Q: The target is a ferritin/DPS domain-containing protein from Candidatus Borkfalkia.

Target sequence: MYGLSVDSPYPATEDLTADRESVRILSPAYADHGSELTAILQYVYHSIVFSGLRQKQYARLLLEIAIAEMHHLDLLGGMLYQMGALPVFTSRPPRLFDFYSTAAVSYSHEPERMIRDDIRGEKEAICQYQSMLRRLHNEKVGAVISRIILDEELHLATLNSILSEIIHR

Starting minibinder: GMTKMERNRLEYARQMMAELAEYIASGEPDSEDGIELYEDAKEYVQYFFGDDNPELLDALDRYEAAR

Modelled complex:
Amino acid sequence: MYGLSVDSPYPATEDLTADRESVRILSPAYADHGSELTAILQYVYHSIVFSGLRQKQYARLLLEIAIAEMHHLDLLGGMLYQMGALPVFTSRPPRLFDFYSTAAVSYSHEPERMIRDDIRGEKEAICQYQSMLRRLHNEKVGAVISRIILDEELHLATLNSILSEIIHR
Amino acid sequence: GMTKMERNRLEYARQMMAELAEYIASGEPDSEDGIELYEDAKEYVQYFFGDDNPELLDALDRYEAAR
Repeated sequence: MYGLSVDSPYPATEDLTADRESVRILSPAYADHGSELTAILQYVYHSIVFSGLRQKQYARLLLEIAIAEMHHLDLLGGMLYQMGALPVFTSRPPRLFDFYSTAAVSYSHEPERMIRDDIRGEKEAICQYQSMLRRLHNEKVGAVISRIILDEELHLATLNSILSEIIHR
Repeated sequence: GMTKMERNRLEYARQMMAELAEYIASGEPDSEDGIELYEDAKEYVQYFFGDDNPELLDALDRYEAAR
């Protein structure tokens, strides 16, 4: 189960070696403020709220997005681990301090605001990943990031469609 | 011998030591970034190697002596 993702495989990450530069570049996307972990929790929360509003079609779509973000977290964490860093949920793995908090999660509960916050999060994620690609020298790591961007673009398109439906109801 | 993951951790630590050596060579061992890296390197070495790797411990000692 890959959730709402592009229908193509993720690149192989076998044979990654120690790479402090790549760990430093990737770490903010793993479990910092604008990270995959924040995205997972935000989509799960928004999905629960939409389900409570009896808008199950949107709850299902947001949950499918959250599942895809869990795969991104797994990919990032796996690459961190292979490259020498324990994939702990801090701003700079493998440090065992500055632990993750949900402060950056959108706890909005109105449909239009939730979707606009999710759209902003996807735009910021795409921008962050594109910036990482410009800095990365590790081609295998870069290939994974490029593939993740495709999913984020699919999420953004889906969220824009949801927003249009909500606005024009 | 060492597993792939053990080799990666040792090489990661060696990359930290090379970065610390660069701060020494540039005359910046007391810089905020150099000290932060030194503290990170100490924690990393303690967590994965304890006191069992003299090469890594010697590199940390050289940085501390240069401060």

A: All structures and outcomes here come from computation, not from experiment.

Q: What does p.Asn8Gln/p.Gln15Leu do in the binder's first helix?

A: It underperforms the start by far in silico, with no reliable binding pose. Asn8 originally hydrogen-bonds to the target backbone at Leu16 and Gln82, and Gln15 at Ala18 and Arg20. Glutamine may be too long for the first job, and leucine's side chain cannot do the second.

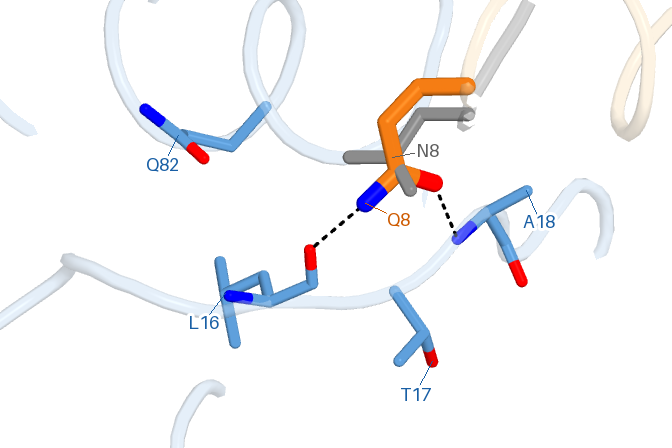
p.Asn8Gln near target Leu16, Thr17, Ala18 and Gln82, with the old side chain gray, the new one orange and target residues blue. These views use one predicted model apiece and draw its polar contacts as dashes; the text follows the consensus of the predictions, so the two can differ.

Q: What about p.Glu19Gly/p.Glu36Val/p.Leu37Val/p.Glu43Asp?

A: This mutant is predicted to destabilize the complex. Binder Glu19 loses its salt bridges to target Arg20 and Arg24, and Glu36, in the second helix, loses those to Arg92 and Arg95. Binder Tyr12 also drops its hydrogen bond to Arg20. Positions 37 and 43 make little contact either way, so the lost charge pairs are the likelier cause.

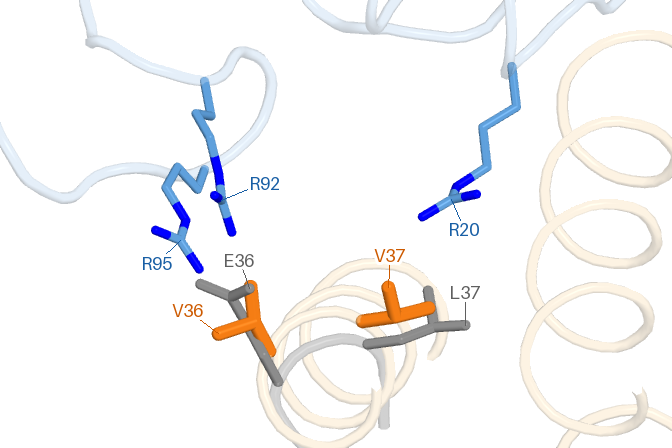
p.Glu36Val/p.Leu37Val with target Arg20, Arg92 and Arg95.

Q: And p.Tyr12Phe/p.Phe48His?

A: It outperforms the start in silico and becomes the working design. Binder Phe12 gives up tyrosine's hydrogen bond to target Arg20 but still rests against Arg20, Val23 and Gly84, and adds Pro94. His48, in the second helix, keeps the contact with target Leu86. Binder Glu43 and Tyr47 now engage target Leu96, while Asp40 loses some packing against Arg95. The hydroxyl seems dispensable, though neither replacement can be credited alone.

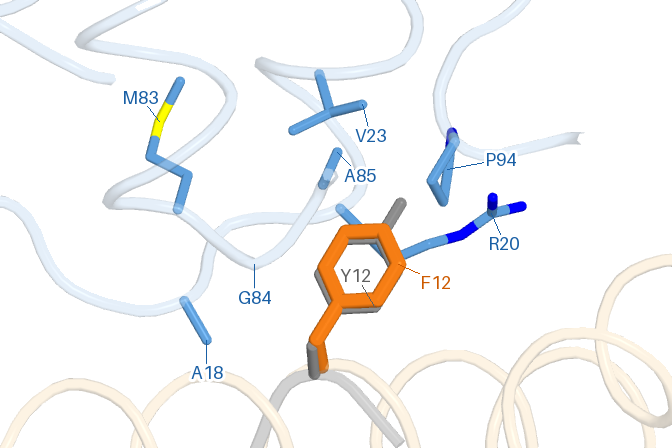
p.Tyr12Phe among target Arg20, Val23, Gly84 and Pro94.

Q: How does p.Met5Ile/p.Tyr63Ala compare?

A: It performs about equally in silico, so the working design stays. Binder Ile5 lies against target Tyr81 and Gln82 as methionine does, and position 63, in the third helix, has no lasting contact either way. Added packing by binder Asn8 and Glu36 brings no clear gain.

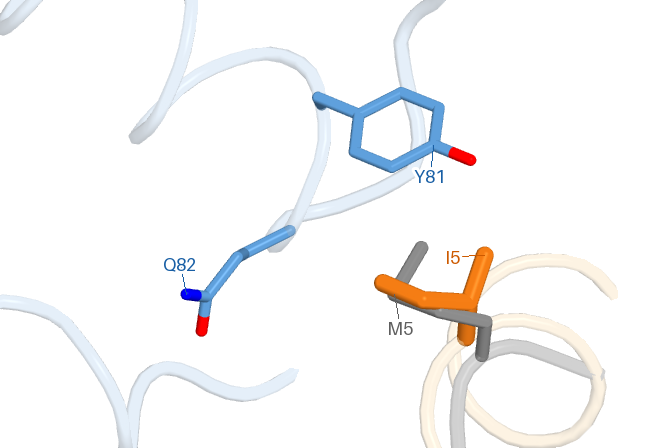
p.Met5Ile beside target Tyr81 and Gln82.

Q: What happens with p.Lys4Gln/p.Phe12Gln?

A: Strong destabilization is predicted, and the binder cannot be placed with confidence. Its Lys4 only grazes the target in the working design, so the likelier cost is trading Phe12's ring for a polar amide beside target Val23 and Pro94.

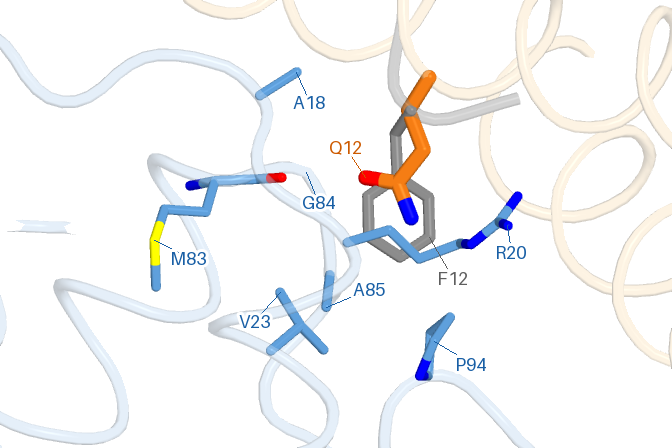
p.Phe12Gln with target Arg20, Val23, Gly84 and Pro94.

Q: And p.Asn8Phe/p.Glu19Met/p.Glu36Lys/p.Glu43Gln?

A: The mutant badly underperforms in silico and has no dependable pose. Binder Phe8 cannot make asparagine's hydrogen bonds, Met19 cannot form salt bridges, and Lys36 brings positive charge toward target Arg92 and Arg95. Gln43 also alters the partner of target Leu96's backbone. Any of these could contribute.

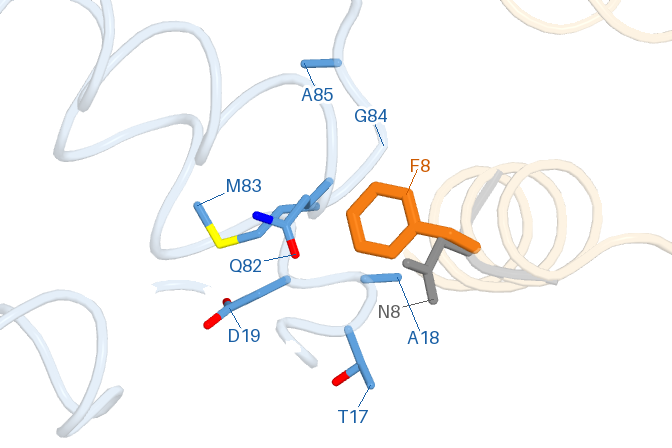
p.Asn8Phe overlaid on the earlier pose, near target Thr17, Ala18, Gln82 and Gly84.

Q: What about p.Met5Ile/p.Tyr23Met/p.Ser26Lys/p.Asp61Ala?

A: This set is predicted to stabilize the complex and is carried into the working design. Binder Ile5 keeps methionine's contacts with target Tyr81 and Gln82, and binder Gln15 gains packing against Ala18. Positions 23 and 26 in the first helix and 61 in the third make no persistent target contact. Since Ile5 brings no gain when paired with Ala63, the contacts leave this improvement largely unexplained.

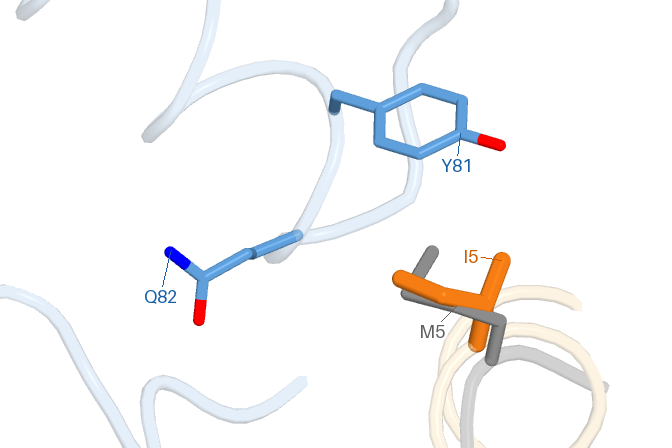
p.Met5Ile next to target Tyr81 and Gln82.

Q: How does p.Lys4Phe/p.Glu19Ile fare?

A: It heavily underperforms in silico, leaving the pose uncertain. In the current working design, binder Lys4 touches target Asp15 and hydrogen-bonds to the Leu16 backbone, while Glu19 pairs with Arg20 and Arg24. Hydrophobic side chains can supply neither polar link.

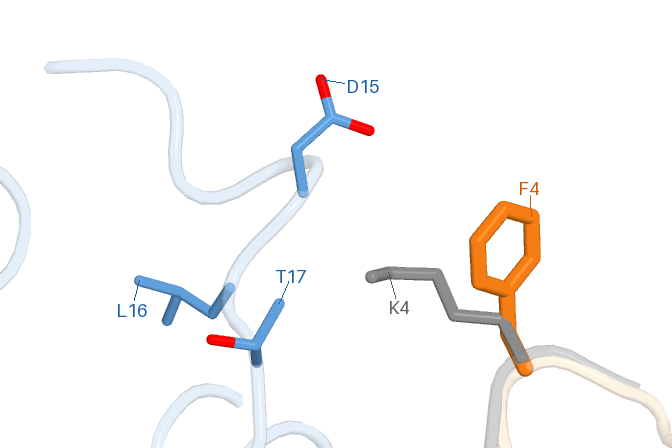
p.Lys4Phe overlaid on the earlier pose, by target Asp15, Leu16 and Thr17.

Q: What does p.Tyr44Leu/p.Tyr47Trp do in the second helix?

A: The prediction is a destabilized complex. Binder Leu44 loses tyrosine's hydrogen bond to the target's Gly84 backbone and only brushes Pro94. Trp47 keeps target Leu86 and Leu96 and adds Val88 and Pro94, while binder Phe12 and His48 also gain contacts. The wider packing apparently fails to make up for Tyr44.

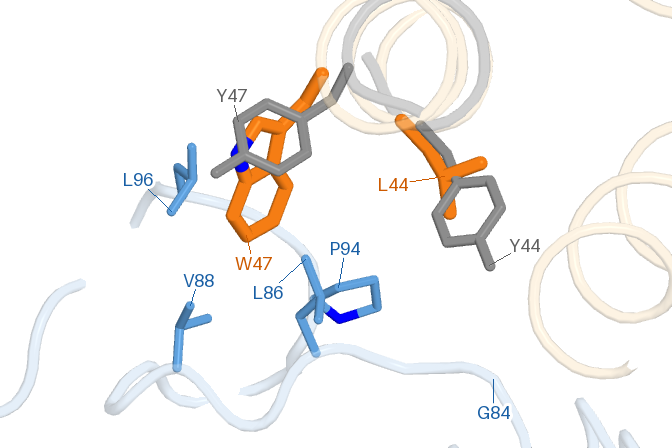
p.Tyr47Trp/p.Tyr44Leu with target Gly84, Leu86, Val88, Pro94 and Leu96.

Q: And p.Phe12Leu/p.Glu36Arg?

A: It underperforms in silico. Binder Leu12 keeps target Arg20 and Gly84 and picks up Ala18, but no longer reaches Val23 or Pro94. Arg36 exchanges the salt bridges for a like charge near target Arg92. Other contacts shift both ways, but a smaller anchor and charge repulsion are the plausible costs.

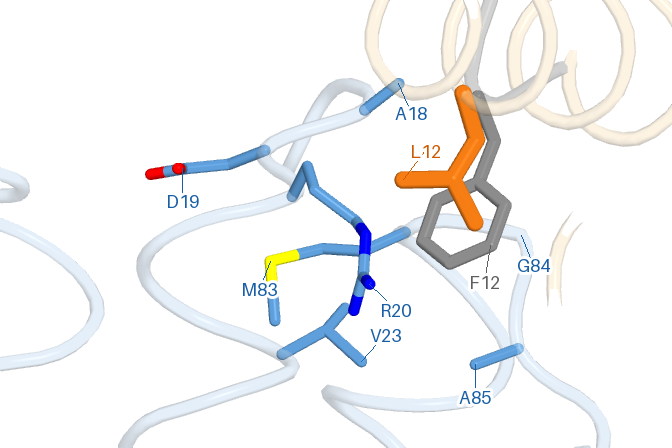
p.Phe12Leu near target Ala18, Arg20, Val23 and Gly84.

Q: What about p.Gln15Trp/p.Tyr44Gln?

A: Marked destabilization is predicted, with no trustworthy pose. Tryptophan cannot copy binder Gln15's amide bonding to the target backbone at Ala18 and Arg20, and Gln44 is probably too short to reach Gly84 as tyrosine does.

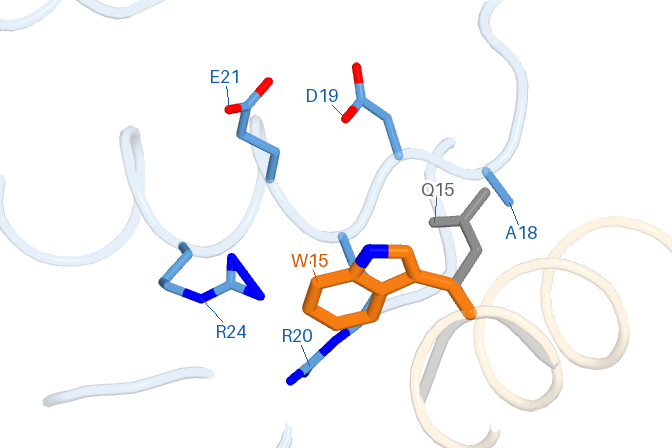
p.Gln15Trp overlaid on the earlier pose, beside target Ala18, Asp19, Arg20 and Arg24.

Q: How does p.Asn8Trp/p.Met16Gln/p.Glu19Ala/p.Asp40Trp do?

A: In silico it underperforms by a wide margin and finds no convincing placement. The binder gives up Asn8's hydrogen-bonding amide, Met16's nonpolar contact with target Arg20, and the acids at 19 and 40 that pair with Arg20, Arg24 and Arg95. The tryptophans may also crowd the interface.

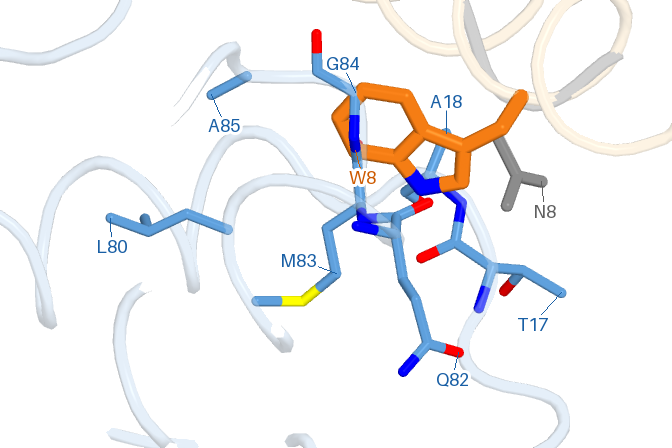
p.Asn8Trp overlaid on the earlier pose, near target Thr17, Ala18, Gln82 and Gly84.

Q: And p.Ile5Val/p.Arg9Leu/p.Glu11Met/p.Gln15Arg?

A: This is predicted to destabilize the complex greatly, and its pose is unresolved. Binder Ile5 and Glu11 provide packing, against target Tyr81 and Gln82 and against Ala18 respectively, while Arg9 is peripheral. The chief suspect is Arg15, which removes the backbone-binding amide and puts positive charge beside target Arg20.

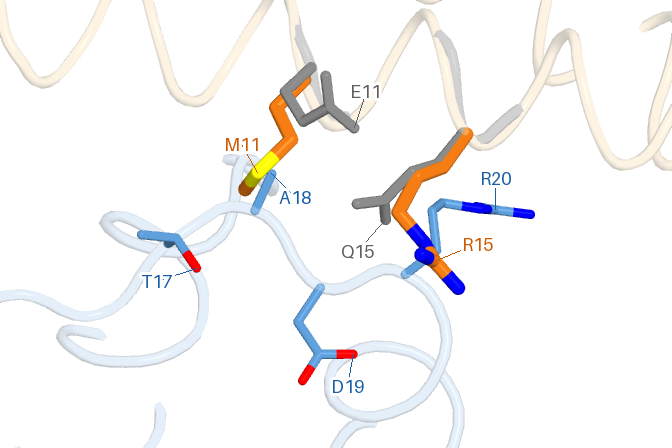
p.Gln15Arg/p.Glu11Met overlaid on the earlier pose, with target Thr17, Ala18, Asp19 and Arg20.

Q: What comes of p.Phe12Lys/p.Glu19Asp/p.Asp40Glu/p.Tyr44Asn?

A: The mutant severely underperforms in silico, without a credible pose. Binder positions 19 and 40 stay acidic, though their reach changes. More probably, the harm comes from putting lysine in Phe12's partly nonpolar site by target Arg20 and losing Tyr44's reach to Gly84 and Pro94.

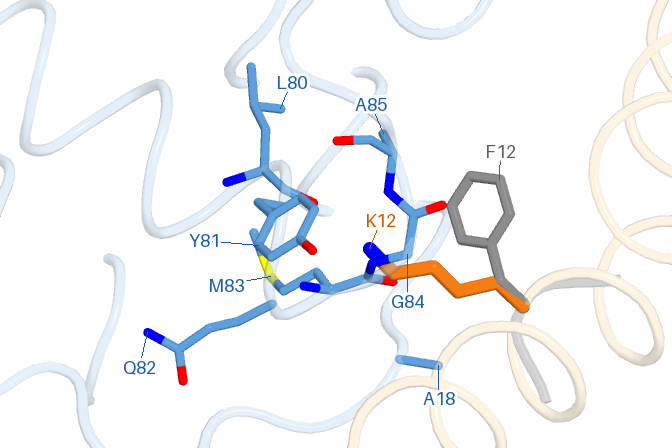
p.Phe12Lys overlaid on the earlier pose, near target Ala18, Tyr81, Met83 and Gly84.

Q: What about p.Ile5Tyr/p.Arg9Glu/p.Phe12Ile/p.Asp40Pro?

A: A large destabilization is predicted, and no pose is well supported. Binder Ile12 lacks the ring that spans target Val23 and Pro94, while Pro40 removes the acid facing Arg95 and may distort the second helix. The effects of bulkier Tyr5 and the charge reversal at 9 cannot be separated from these.

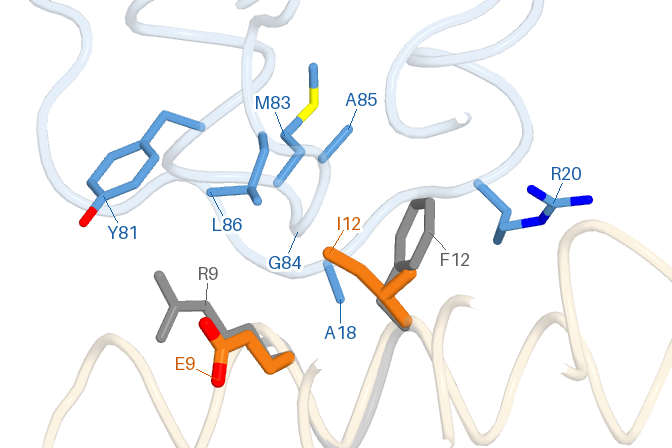
p.Phe12Ile/p.Arg9Glu overlaid on the earlier pose, with target Arg20, Tyr81, Gly84 and Leu86.

Q: And p.Phe12His/p.Gln15Met/p.Asp40Gln/p.Glu43Val?

A: It underperforms drastically in silico, with no firm placement. Binder His12 is smaller and more polar than phenylalanine, Gln40 lacks the charge for target Arg95, and Met15 and Val43 remove groups that hydrogen-bond to the target backbone. The losses may compound.

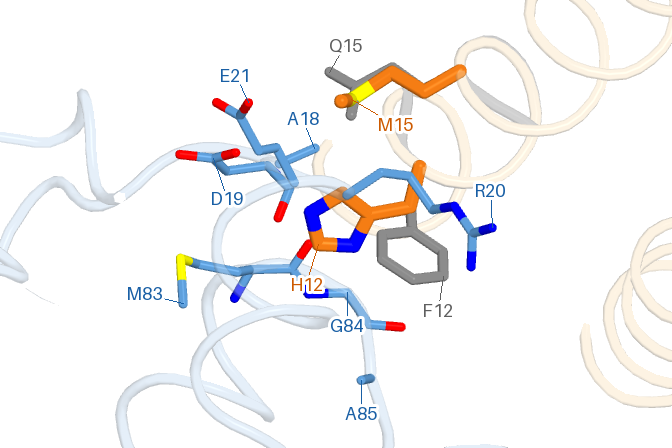
p.Phe12His/p.Gln15Met overlaid on the earlier pose, near target Ala18, Arg20, Met83 and Gly84.

Q: Which design comes out best?

A: The one carrying p.Met5Ile/p.Tyr12Phe/p.Tyr23Met/p.Ser26Lys/p.Phe48His/p.Asp61Ala. It far outperforms the start in silico, and its interface is predicted with confidence.

Final sequence: GMTKIERNRLEFARQMMAELAEMIAKGEPDSEDGIELYEDAKEYVQYHFGDDNPELLDALARYEAAR

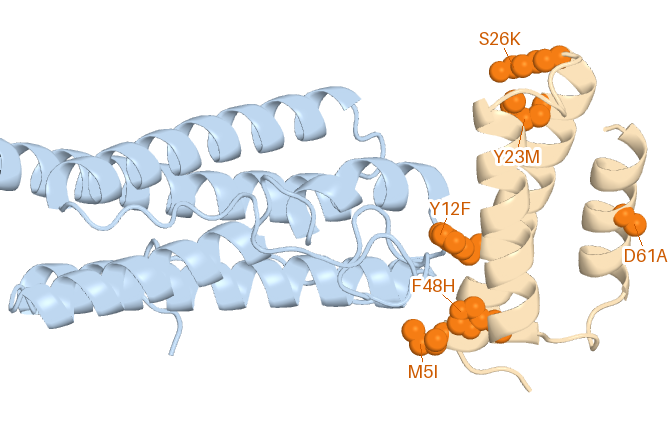
The final complex, with the target pale blue, the binder pale orange and side chains that differ from the start as orange spheres.

Q: What does this target want from a binder?

A: The predictions favor phenylalanine at binder position 12, against target Arg20, Val23, Gly84 and Pro94, surrounded by side chains that hydrogen-bond to the target's backbone: Lys4, Asn8 and Gln15 on the first helix, Glu43 and Tyr44 on the second. They favor acids facing the target's arginines, with Glu19 for Arg20 and Arg24, Glu36 for Arg92 and Arg95, and Asp40 for Arg95. Binder Ile5, Met16, Tyr47 and His48 add packing.

They disfavor smaller or polar residues in place of Phe12, swapping the backbone-binding side chains for hydrophobic ones, and removing or reversing the acidic charges. Because every mutant combines replacements, these preferences for individual positions remain inferences.